## The starting design

The target was a YdhG-like domain-containing protein from Asanoa, and the binder was an antibody Fv, made of a heavy chain (HC) and a light chain (LC). Residues are numbered sequentially along each chain, not by an antibody scheme. The structures and the binding outcomes alike were computed by a model; nothing was measured.

Target sequence: MRPVDTAVEPFLAAVADERRRADARALSALMAEVSGEPPALWAAGIVGFGTYHYRYESGREGDAPLVGFAPRKTQLVVYLVGGYEERYPQTLARLGPHKTGKGCLYLKRLADVDEGALRELIDRTVRVHRG

Starting binder sequence: VH: EVQLQQSGAELVRPGASVKLSCTASGFPFNYFYIHWVKQRPEQGLEWIGRIYLGLGYIEYDPSFQGKATITADTSSNTAYLELSSLTSEDTAVYYCTRNDRSYDKYRSYWGQGTSVTVSS VL: DIQMTQSPASLSASVGETVTITCRASGNIRKYLAWYQQKQGKSPQLLVYNADNLADGVPSRFSGSGSGTQYSLKINSLQPEDFGSYYCQHYSYFLLLTFGGGTKLEVK

Predicted complex (target, then binder):
Amino acid sequence: MRPVDTAVEPFLAAVADERRRADARALSALMAEVSGEPPALWAAGIVGFGTYHYRYESGREGDAPLVGFAPRKTQLVVYLVGGYEERYPQTLARLGPHKTGKGCLYLKRLADVDEGALRELIDRTVRVHRG
Amino acid sequence: EVQLQQSGAELVRPGASVKLSCTASGFPFNYFYIHWVKQRPEQGLEWIGRIYLGLGYIEYDPSFQGKATITADTSSNTAYLELSSLTSEDTAVYYCTRNDRSYDKYRSYWGQGTSVTVSS
Amino acid sequence: DIQMTQSPASLSASVGETVTITCRASGNIRKYLAWYQQKQGKSPQLLVYNADNLADGVPSRFSGSGSGTQYSLKINSLQPEDFGSYYCQHYSYFLLLTFGGGTKLEVK
Repeated sequence: MRPVDTAVEPFLAAVADERRRADARALSALMAEVSGEPPALWAAGIVGFGTYHYRYESGREGDAPLVGFAPRKTQLVVYLVGGYEERYPQTLARLGPHKTGKGCLYLKRLADVDEGALRELIDRTVRVHRG
Repeated sequence: EVQLQQSGAELVRPGASVKLSCTASGFPFNYFYIHWVKQRPEQGLEWIGRIYLGLGYIEYDPSFQGKATITADTSSNTAYLELSSLTSEDTAVYYCTRNDRSYDKYRSYWGQGTSVTVSS
Repeated sequence: DIQMTQSPASLSASVGETVTITCRASGNIRKYLAWYQQKQGKSPQLLVYNADNLADGVPSRFSGSGSGTQYSLKINSLQPEDFGSYYCQHYSYFLLLTFGGGTKLEVK
């Protein structure tokens, strides 16, 4: 998967819900700072930061963002691929309201979560993919 | 080293506008907020707002909406604060500041301040 | 929108005394609070971050504490260089930032 040649800001500005739009912009700023990468729009409405290459045992391979997020209709989906859901139970205990999934973290509002815990999860995910 | 160099003192008339600058060096300007802070002679520090360079997000304290305009020029690593319709209440020192933040560290860098005097 | 209430507004103390300055937030700021010192004619300098972590180079006589909505800065055994103004500030990626009203610490 590769970034599309579409600007991120128009995509974020088009998020209809004012609170989700503000949260998406704040999360974009946080991920850019932590990763040191500019945001880019990827397929399926994913705002991604940086790039890493993967190769599965099946021979399937491609590129993915180091971290990313998608502002969805009812929630924010935070992409933290690399095992965050199993590796950092104490950080998740501090995080506040969320749902976990494999490589996905689901948040309703950023104001309800611990910024430091979220930042830590993002930073650790970036480090997994950079070595 | 991170350095924030601010423009020189301003003496301006009521009703005019002024545009202050803050030039950054020693960091990748595009990945950080630059904040503006007001300090009147008898008052404390007041946060005016911030700009996230690279994406252009700007946020103001509600009390400065309509008074302050924050902009930047990424090519010159310079942030700007424009103050409009000046009154004696705008007489202050104005600081730009940048913070480096991680989950276990926080650093704060301040410009030297720009004195604005509104005098009839 | 978080409001910060800092007290006292001014404080007189002698060298060697211990003083405490407080800040109250209008909502839970989860220890995302800094303390700044400002000496006459100078830019503010960071003392404490994350409520209770000393910034690099800050003497151990300074300490921060608190959680939720209540925070304090304590200065043990005041030194002559400690007189000046002190400010708390809430910082956030997600919320607007605010300073407390400040505390002027003067020699008695």

The starting antibody sat across helical segments of the target and the loops beside them. On the heavy-chain side, HC Tyr31 packed against target Gly36, Glu37 and Pro38, while HC Leu55 covered target Pro39. HC Tyr33 and HC Tyr52 rested on target Ala29, and the side chain of HC Tyr52 also hydrogen-bonded to that residue's backbone. HC Tyr57 reached target Glu9 and Arg25, and HC Arg101 formed a salt bridge with target Glu115.

On the light-chain side, LC Arg30 and LC Tyr32 engaged target Asp112, Asp114 and Gly116. LC Ser92 hydrogen-bonded to target Glu115, LC Tyr93 to Glu33, Glu115 and Arg119, and LC Phe94 lay against target Ala26, Leu30, Leu110 and Glu115. The surface thus offered small and greasy patches set among many charged residues, most of them acidic.

In each round below, one or more replacements were made in the parent sequence, meaning the best design so far.

## Round 1: HC Tyr33, HC Leu55 and LC Ser92

This round put phenylalanine in place of HC Tyr33, asparagine in place of HC Leu55 and proline in place of LC Ser92. After these replacements, the predicted affinity for the target was much lower, so the parent sequence stayed as it was.

Before the change, HC Tyr33 in CDR-H1 packed on target Ala29, HC Leu55 in CDR-H2 covered target Pro39, and LC Ser92 in CDR-L3 hydrogen-bonded to target Glu115. The model could not place the new side chains reliably. One plausible cost was chemical: proline has no hydroxyl with which to replace serine's hydrogen bond. The three effects could not be separated.

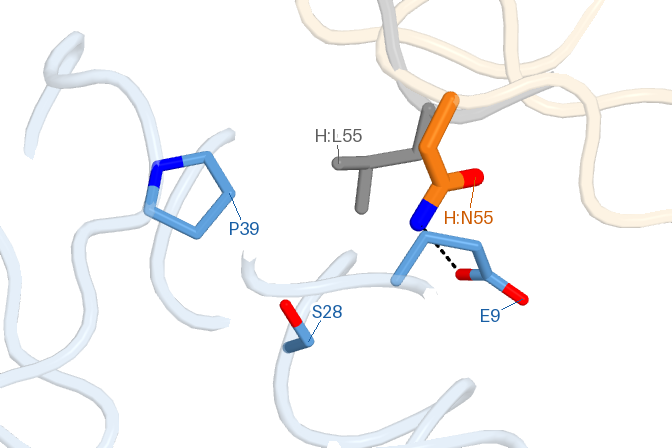
Asparagine in place of HC Leu55, near target Pro39, Glu9 and Ser28, with the old side chain in gray, the new one in orange and the target's residues in blue. Throughout, dashed lines are the polar contacts of just the one model drawn; the text follows the consensus of the predictions, so the two can differ.

## Round 2: LC Phe94

Here tyrosine stood in place of LC Phe94. Set against the parent sequence, this variant was predicted to be the worse binder, and the phenylalanine was kept.

LC Phe94, in CDR-L3, packed on target Ala26, Leu30, Leu110 and the neighboring Glu115. Tyrosine differs from phenylalanine only by a hydroxyl group, so the penalty may reflect a polar group brought to a largely greasy patch. The new side chain's position was itself uncertain, which makes that explanation tentative.

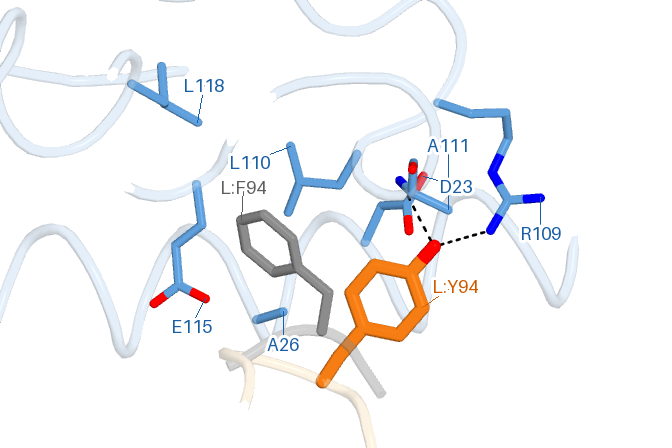
Tyrosine in place of LC Phe94, with target Ala26, Leu110 and Glu115 among the residues drawn.

## Round 3: HC Tyr52 and LC Tyr32

This round combined phenylalanine in place of HC Tyr52 with serine in place of LC Tyr32. The complex carrying both was predicted to be much tighter than the one formed by the parent sequence, and the pair was carried forward.

In CDR-H2, HC Tyr52 had packed on target Ala29 and hydrogen-bonded to its backbone. HC Phe52 gave up that bond but packed on Ala29, Ala32 and Glu33. In CDR-L1, LC Tyr32 had hydrogen-bonded to target Asp114 and to the backbone of Gly116; LC Ser32 kept no steady contact. HC Tyr57 also gained packing on Ala29.

The wider apolar contact at position 52 may have outweighed the lost hydrogen bonds, but the two replacements were never tested apart.

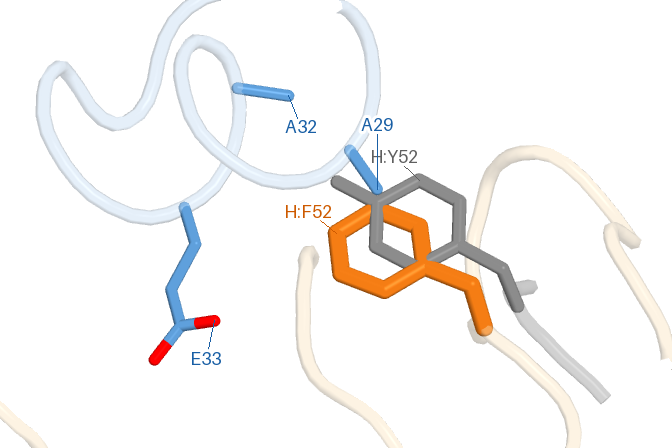
Phenylalanine in place of HC Tyr52, beside target Ala29, Ala32 and Glu33.

## Round 4: LC Tyr91

The variant in this round carried glycine in place of LC Tyr91. Its predicted verdict was neutral for binding, and the parent sequence was retained.

LC Tyr91 lay in CDR-L3 but only grazed target Glu115, and glycine touched nothing steadily. Removing a side chain that had done so little would be expected to cost little. Small shifts appeared elsewhere: LC Arg30 lost its packing on target Asp114, and LC Phe94 lost its contact with Ala26.

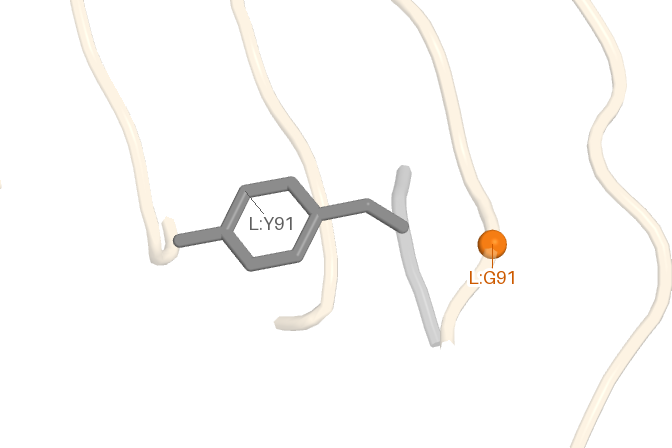
Glycine in place of LC Tyr91, with no target residue close enough to be drawn.

## Round 5: HC Phe52 and HC Tyr57

Two CDR-H2 positions changed together: asparagine in place of HC Phe52 and aspartate in place of HC Tyr57. After both replacements, the affinity for the target was predicted to be far lower, and neither was kept.

HC Phe52 had packed on target Ala29, Ala32 and Glu33, whereas asparagine only grazed Ala29. HC Tyr57 had hydrogen-bonded to target Glu9 and Ser28 while packing on Glu9, Arg25, Ser28 and Ala29; aspartate held none of these steadily. A new salt bridge between HC Asp104 and target Arg127 did not make up the difference. The likeliest reason was the loss of two aromatic surfaces at once, though the share of each remained unknown.

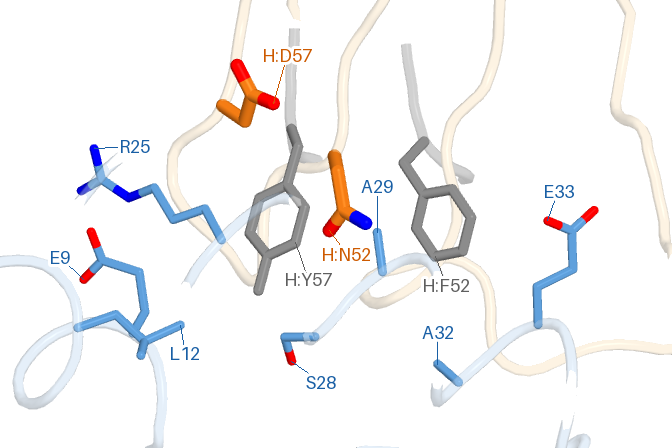
Aspartate in place of HC Tyr57 and asparagine in place of HC Phe52, near target Glu9, Arg25, Ala29 and Ala32.

## Round 6: HC Tyr31, HC Phe52 and LC Ser92

The replacements were histidine in place of HC Tyr31, tryptophan in place of HC Phe52 and lysine in place of LC Ser92. Compared with the parent sequence, the triple variant was predicted to be much worse, and the parent stood.

HC Tyr31 had packed on target Ala32, Gly36, Glu37 and Pro38, HC Phe52 on Ala29, Ala32 and Glu33, and LC Ser92 had hydrogen-bonded to Glu115. None of the new side chains could be placed with confidence. Tryptophan's extra bulk may have fitted poorly where phenylalanine had sat, but the contacts could not settle which replacement did the damage. Lysine's charge, opposite to that of Glu115, was evidently not enough to rescue the set.

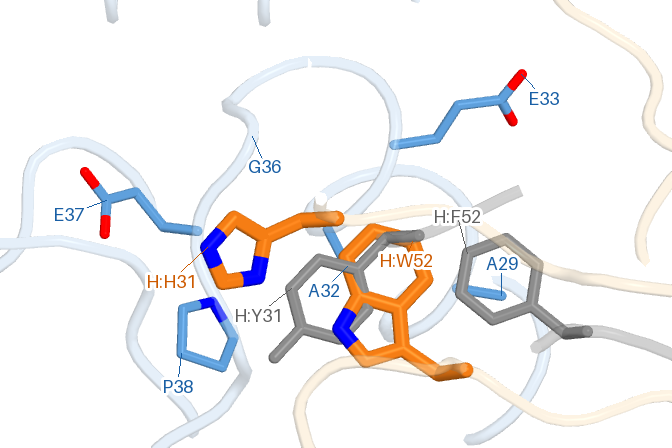
Histidine in place of HC Tyr31 and tryptophan in place of HC Phe52, near target Ala29, Ala32, Glu37 and Pro38.

## Round 7: HC Tyr33, HC Phe52 and LC Tyr93

This variant had glutamine in place of HC Tyr33, tyrosine in place of HC Phe52 and glycine in place of LC Tyr93. Its complex with the target was predicted to be looser than the parent sequence's, so all three were dropped.

HC Gln33 lost the packing on target Ala29 and only grazed Glu33. HC Tyr52 kept Ala29 but not Ala32 or Glu33. LC Tyr93 had packed on Ala29, Leu30 and Glu115 and hydrogen-bonded to Glu33; glycine retained only the hydrogen bond from its backbone to Glu115. With no side chain, glycine could not replace the rest, a probable part of the loss.

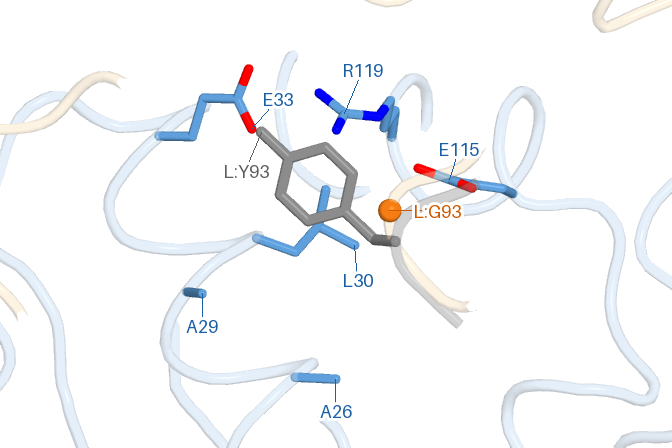
Glycine in place of LC Tyr93, near target Ala29, Leu30, Glu33 and Glu115.

## Round 8: LC Arg30, LC Tyr91 and LC Leu95

The variant carried phenylalanine in place of LC Arg30, aspartate in place of LC Tyr91 and serine in place of LC Leu95. The predicted verdict was stabilizing for binding, and this light chain joined the parent sequence.

In CDR-L1, LC Arg30 had hydrogen-bonded to the backbone of target Asp112 and packed on Asp114. LC Phe30 instead packed on Asp112, Val113 and Asp114. In CDR-L3, LC Asp91 and LC Ser95 made no steady contact, much like the residues they replaced. The broader packing by phenylalanine was the most visible gain, but the three changes arrived together and no one of them can claim the improvement.

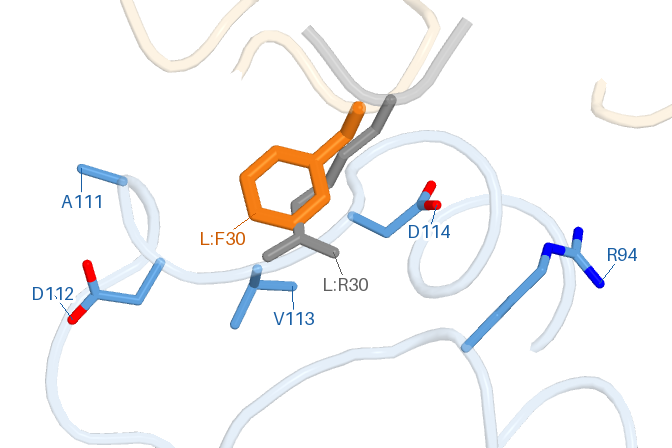
Phenylalanine in place of LC Arg30, beside target Asp112, Val113 and Asp114.

## Round 9: HC Tyr57 and HC Arg101

Aspartate in place of HC Tyr57 was paired with tyrosine in place of HC Arg101. After this pair of replacements, the predicted affinity for the target fell sharply, and the parent sequence was unchanged.

HC Tyr57 had packed on target Arg25, Ser28 and Ala29 and hydrogen-bonded to Ser28. HC Arg101, in CDR-H3, had formed a salt bridge with target Glu115, and its backbone had hydrogen-bonded to Arg119. The new side chains had no dependable placement. Tyrosine carries no positive charge to pair with Glu115, which probably contributed, but the loss belonged to the pair.

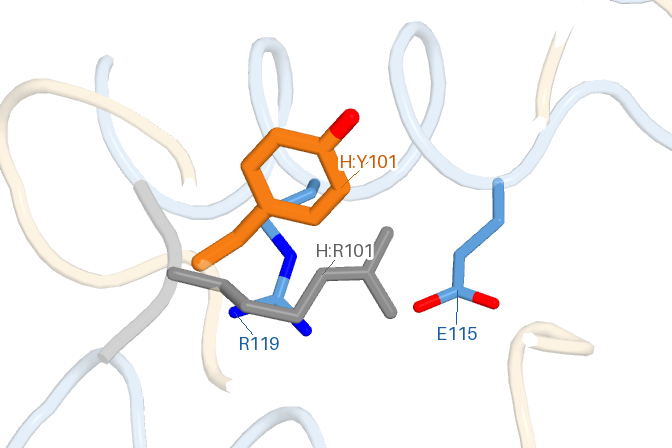
Tyrosine in place of HC Arg101, laid onto the earlier design's pose near target Glu115 and Arg119.

## Round 10: HC Phe29

A single replacement was made in CDR-H1: asparagine in place of HC Phe29. Judged against the parent sequence, the variant was predicted to be better, and HC Asn29 was carried forward.

HC Phe29 had made no steady contact with the target, and HC Asn29 merely came within reach of target Gly36. That faint touch hardly accounts for the gain. The contacts left the cause unexplained.

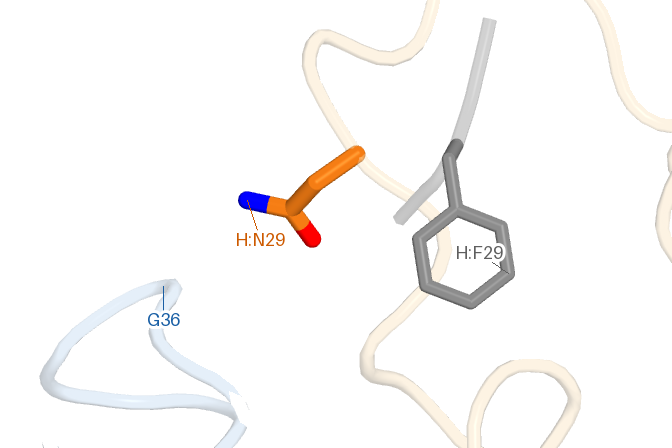
Asparagine in place of HC Phe29, near target Gly36.

## Round 11: LC Tyr93

Phenylalanine was tried in place of LC Tyr93. The resulting complex was predicted to be no different in strength from that of the parent sequence, which was kept.

LC Tyr93 packed on target Ala29 and Leu30, hydrogen-bonded to Glu33, and used its backbone to hydrogen-bond to Glu115. Phenylalanine, lacking the hydroxyl, lost the bond to Glu33 but packed on that residue instead, and it kept the other contacts. The exchange seems to have balanced out, which suggests that the ring mattered more here than the hydroxyl.

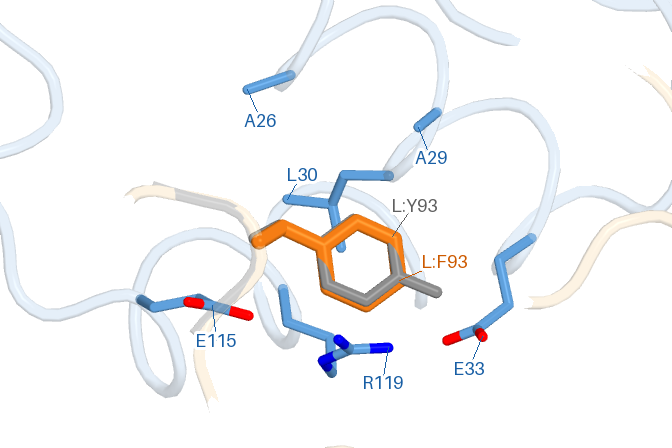
Phenylalanine in place of LC Tyr93, near target Ala29, Leu30, Glu33 and Glu115.

## Round 12: HC Asn99, HC Lys105 and HC Tyr106

Three CDR-H3 positions changed: proline in place of HC Asn99, tyrosine in place of HC Lys105 and alanine in place of HC Tyr106. The predicted verdict was neutral for binding, and the parent sequence was retained.

HC Asn99 only brushed target Glu33, and so did proline. Positions 105 and 106 had no steady contact before or after. Since these side chains did little at the interface, a flat result was unsurprising, even though HC Arg101 lost some packing on target Arg119.

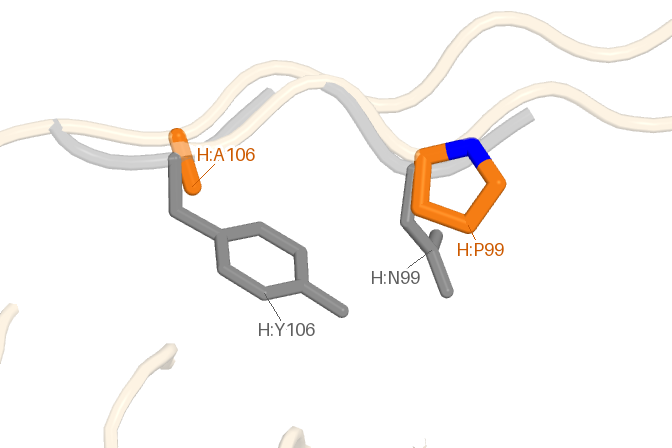
Proline in place of HC Asn99 and alanine in place of HC Tyr106, with no target residue close enough to be drawn.

## Round 13: LC Phe94

Methionine now took the place of LC Phe94. After this replacement, the affinity for the target was predicted to be about the same, and phenylalanine stayed in the parent sequence.

LC Phe94 packed on target Leu30, Leu110, Glu115 and Leu118. Methionine kept Leu110 and Glu115 but lost the other two. Both side chains are large and apolar, which may be why the narrower contact carried no clear penalty.

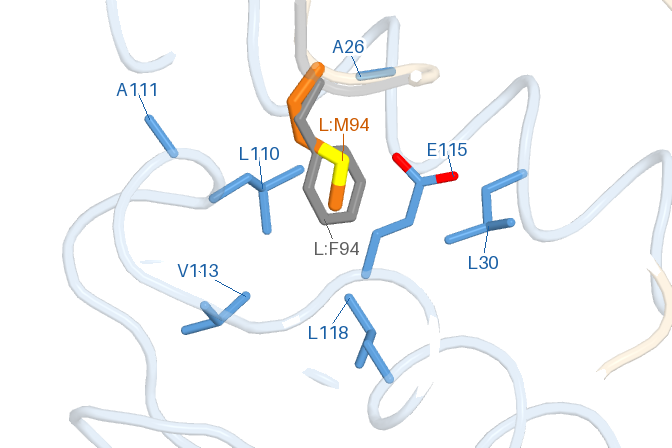
Methionine in place of LC Phe94, near target Leu30, Leu110, Glu115 and Leu118.

## Round 14: HC Tyr31 and HC Phe52

This round placed tryptophan in place of HC Tyr31 and valine in place of HC Phe52. Against the parent sequence, the double variant was predicted to be worse, and neither replacement was kept.

HC Trp31 packed on the same target residues as tyrosine had: Ala32, Gly36, Glu37 and Pro38. HC Val52, by contrast, only grazed Ala29, where phenylalanine had packed on both Ala29 and Ala32. Valine's smaller side chain was therefore the likelier source of the loss, although tryptophan was not cleared by a separate test.

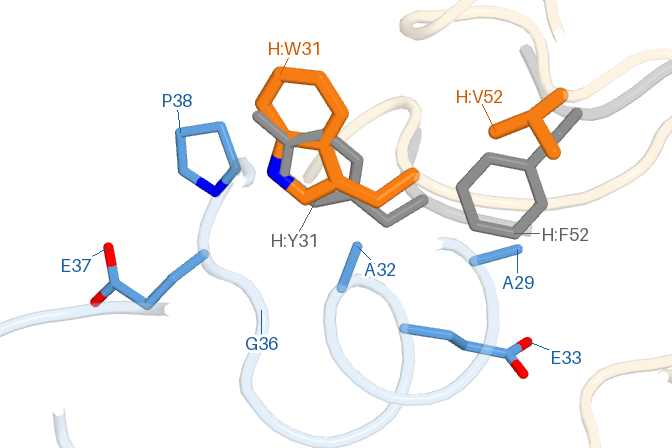
Tryptophan in place of HC Tyr31 and valine in place of HC Phe52, near target Ala29, Ala32, Glu37 and Pro38.

## Round 15: LC Tyr93 and LC Phe94

Two neighbors in CDR-L3 were exchanged for basic residues: arginine in place of LC Tyr93 and lysine in place of LC Phe94. Their complex was predicted to be looser than the parent sequence's, which remained in place.

LC Arg93 left target Ala29, Leu30 and Glu33, packed on Val113, Asp114 and Glu115, and hydrogen-bonded to the backbone of Val113. LC Lys94 held no steady contact, so the packing on Leu30, Leu110, Glu115 and Leu118 disappeared. HC Asp104 gained a salt bridge with target Arg127, but the new polar contacts apparently did not repay the lost apolar ones.

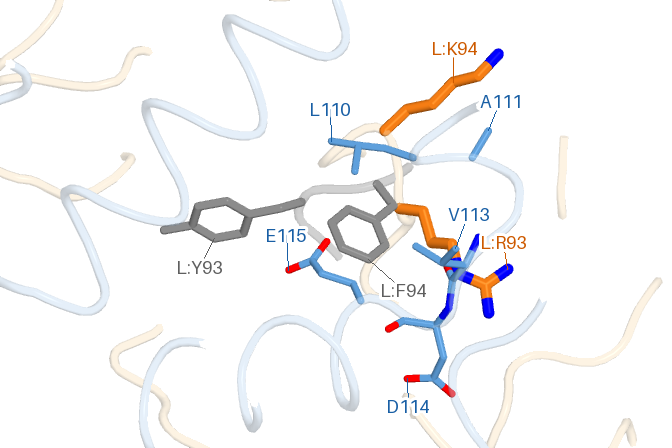
Arginine in place of LC Tyr93 and lysine in place of LC Phe94, near target Leu110, Val113, Asp114 and Glu115, with the old binder laid onto the new pose.

## Round 16: HC Leu55, LC Phe30 and LC Phe94

The variant combined lysine in place of HC Leu55, tyrosine in place of LC Phe30 and methionine in place of LC Phe94. The predicted verdict was strongly destabilizing for binding, and the parent sequence stood.

HC Leu55 had packed on target Pro39, LC Phe30 on Asp112, Val113 and Asp114, and LC Phe94 on Leu30, Leu110, Glu115 and Leu118. No replacement had a trustworthy position. Methionine alone had been neutral in this same parent, so the large loss more likely came from lysine, tyrosine or the combination.

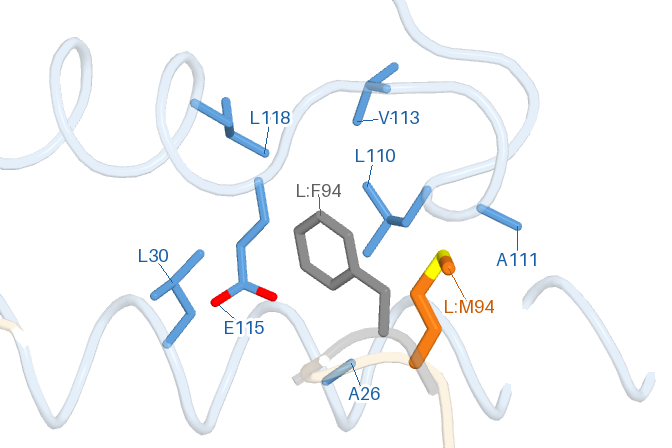
Methionine in place of LC Phe94, laid onto the earlier design's pose near target Leu30, Leu110 and Leu118.

## Round 17: HC Phe52, HC Arg101 and LC Phe94

This round joined tryptophan in place of HC Phe52, asparagine in place of HC Arg101 and arginine in place of LC Phe94. After these replacements, the affinity for the target was predicted to be far lower, and none was adopted.

HC Phe52 had packed on target Ala29 and Ala32, HC Arg101 had paired with Glu115, and LC Phe94 had covered Leu30, Leu110, Glu115 and Leu118. The new side chains could not be placed reliably. Asparagine, being uncharged, could not restore the salt bridge, a likely contributor among three inseparable changes.

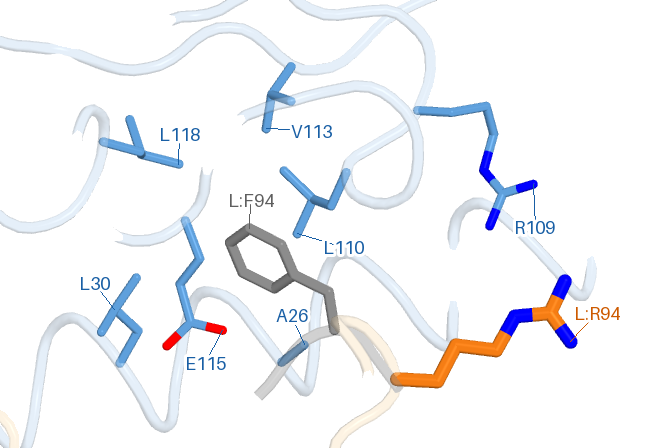
Arginine in place of LC Phe94, laid onto the earlier design's pose near target Leu30, Leu110 and Leu118.

## The resulting design

The best design overall was the parent sequence established in round 10. It combined HC Asn29 and HC Phe52 with LC Phe30, LC Ser32, LC Asp91 and LC Ser95, and it was predicted to bind far better than the starting antibody.

Final binder sequence: VH: EVQLQQSGAELVRPGASVKLSCTASGFPNNYFYIHWVKQRPEQGLEWIGRIFLGLGYIEYDPSFQGKATITADTSSNTAYLELSSLTSEDTAVYYCTRNDRSYDKYRSYWGQGTSVTVSS VL: DIQMTQSPASLSASVGETVTITCRASGNIFKSLAWYQQKQGKSPQLLVYNADNLADGVPSRFSGSGSGTQYSLKINSLQPEDFGSYYCQHDSYFSLLTFGGGTKLEVK

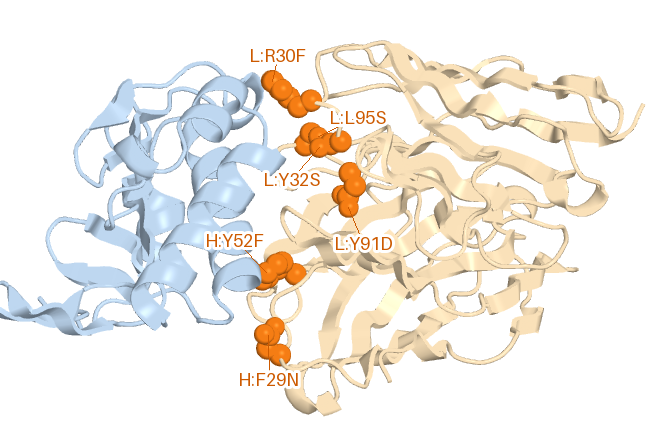
The whole final complex, with the target in pale blue, the binder in pale orange and the side chains that differ from the start shown as orange spheres.

## What this target wanted from a binder

The predictions favored an apolar aromatic residue at HC position 52, over target Ala29 and Ala32. Phenylalanine arrived with a large gain, and asparagine, valine, tyrosine and tryptophan all appeared in losing sets, though never alone. Nearby, they favored keeping HC Tyr57, since aspartate there featured in two large losses, and HC Tyr31, whose substitutes were also tested only in company.

LC position 94 called for a large apolar side chain against target Leu110 and its neighbors. Phenylalanine and methionine scored alike, tyrosine alone was worse, and lysine and arginine appeared only in losing combinations. At LC position 93, an aromatic ring was enough, with or without its hydroxyl. Phenylalanine at LC position 30 looked favorable beside Val113, but its contribution was not isolated.

Among polar contacts, the predictions favored keeping HC Arg101 opposite target Glu115, and more tentatively LC Ser92 facing the same residue. HC Leu55 on Pro39 and HC Tyr33 on Ala29 were also best left alone, on evidence that came only from combined changes.

Positions with little contact, such as LC 91 and HC 99, 105 and 106, tolerated change. HC Asn29 was a reminder that a helpful replacement may have no visible explanation. Above all, the predictions advised against trading aromatic or apolar contacts for small or charged side chains, even on a surface this rich in acidic residues.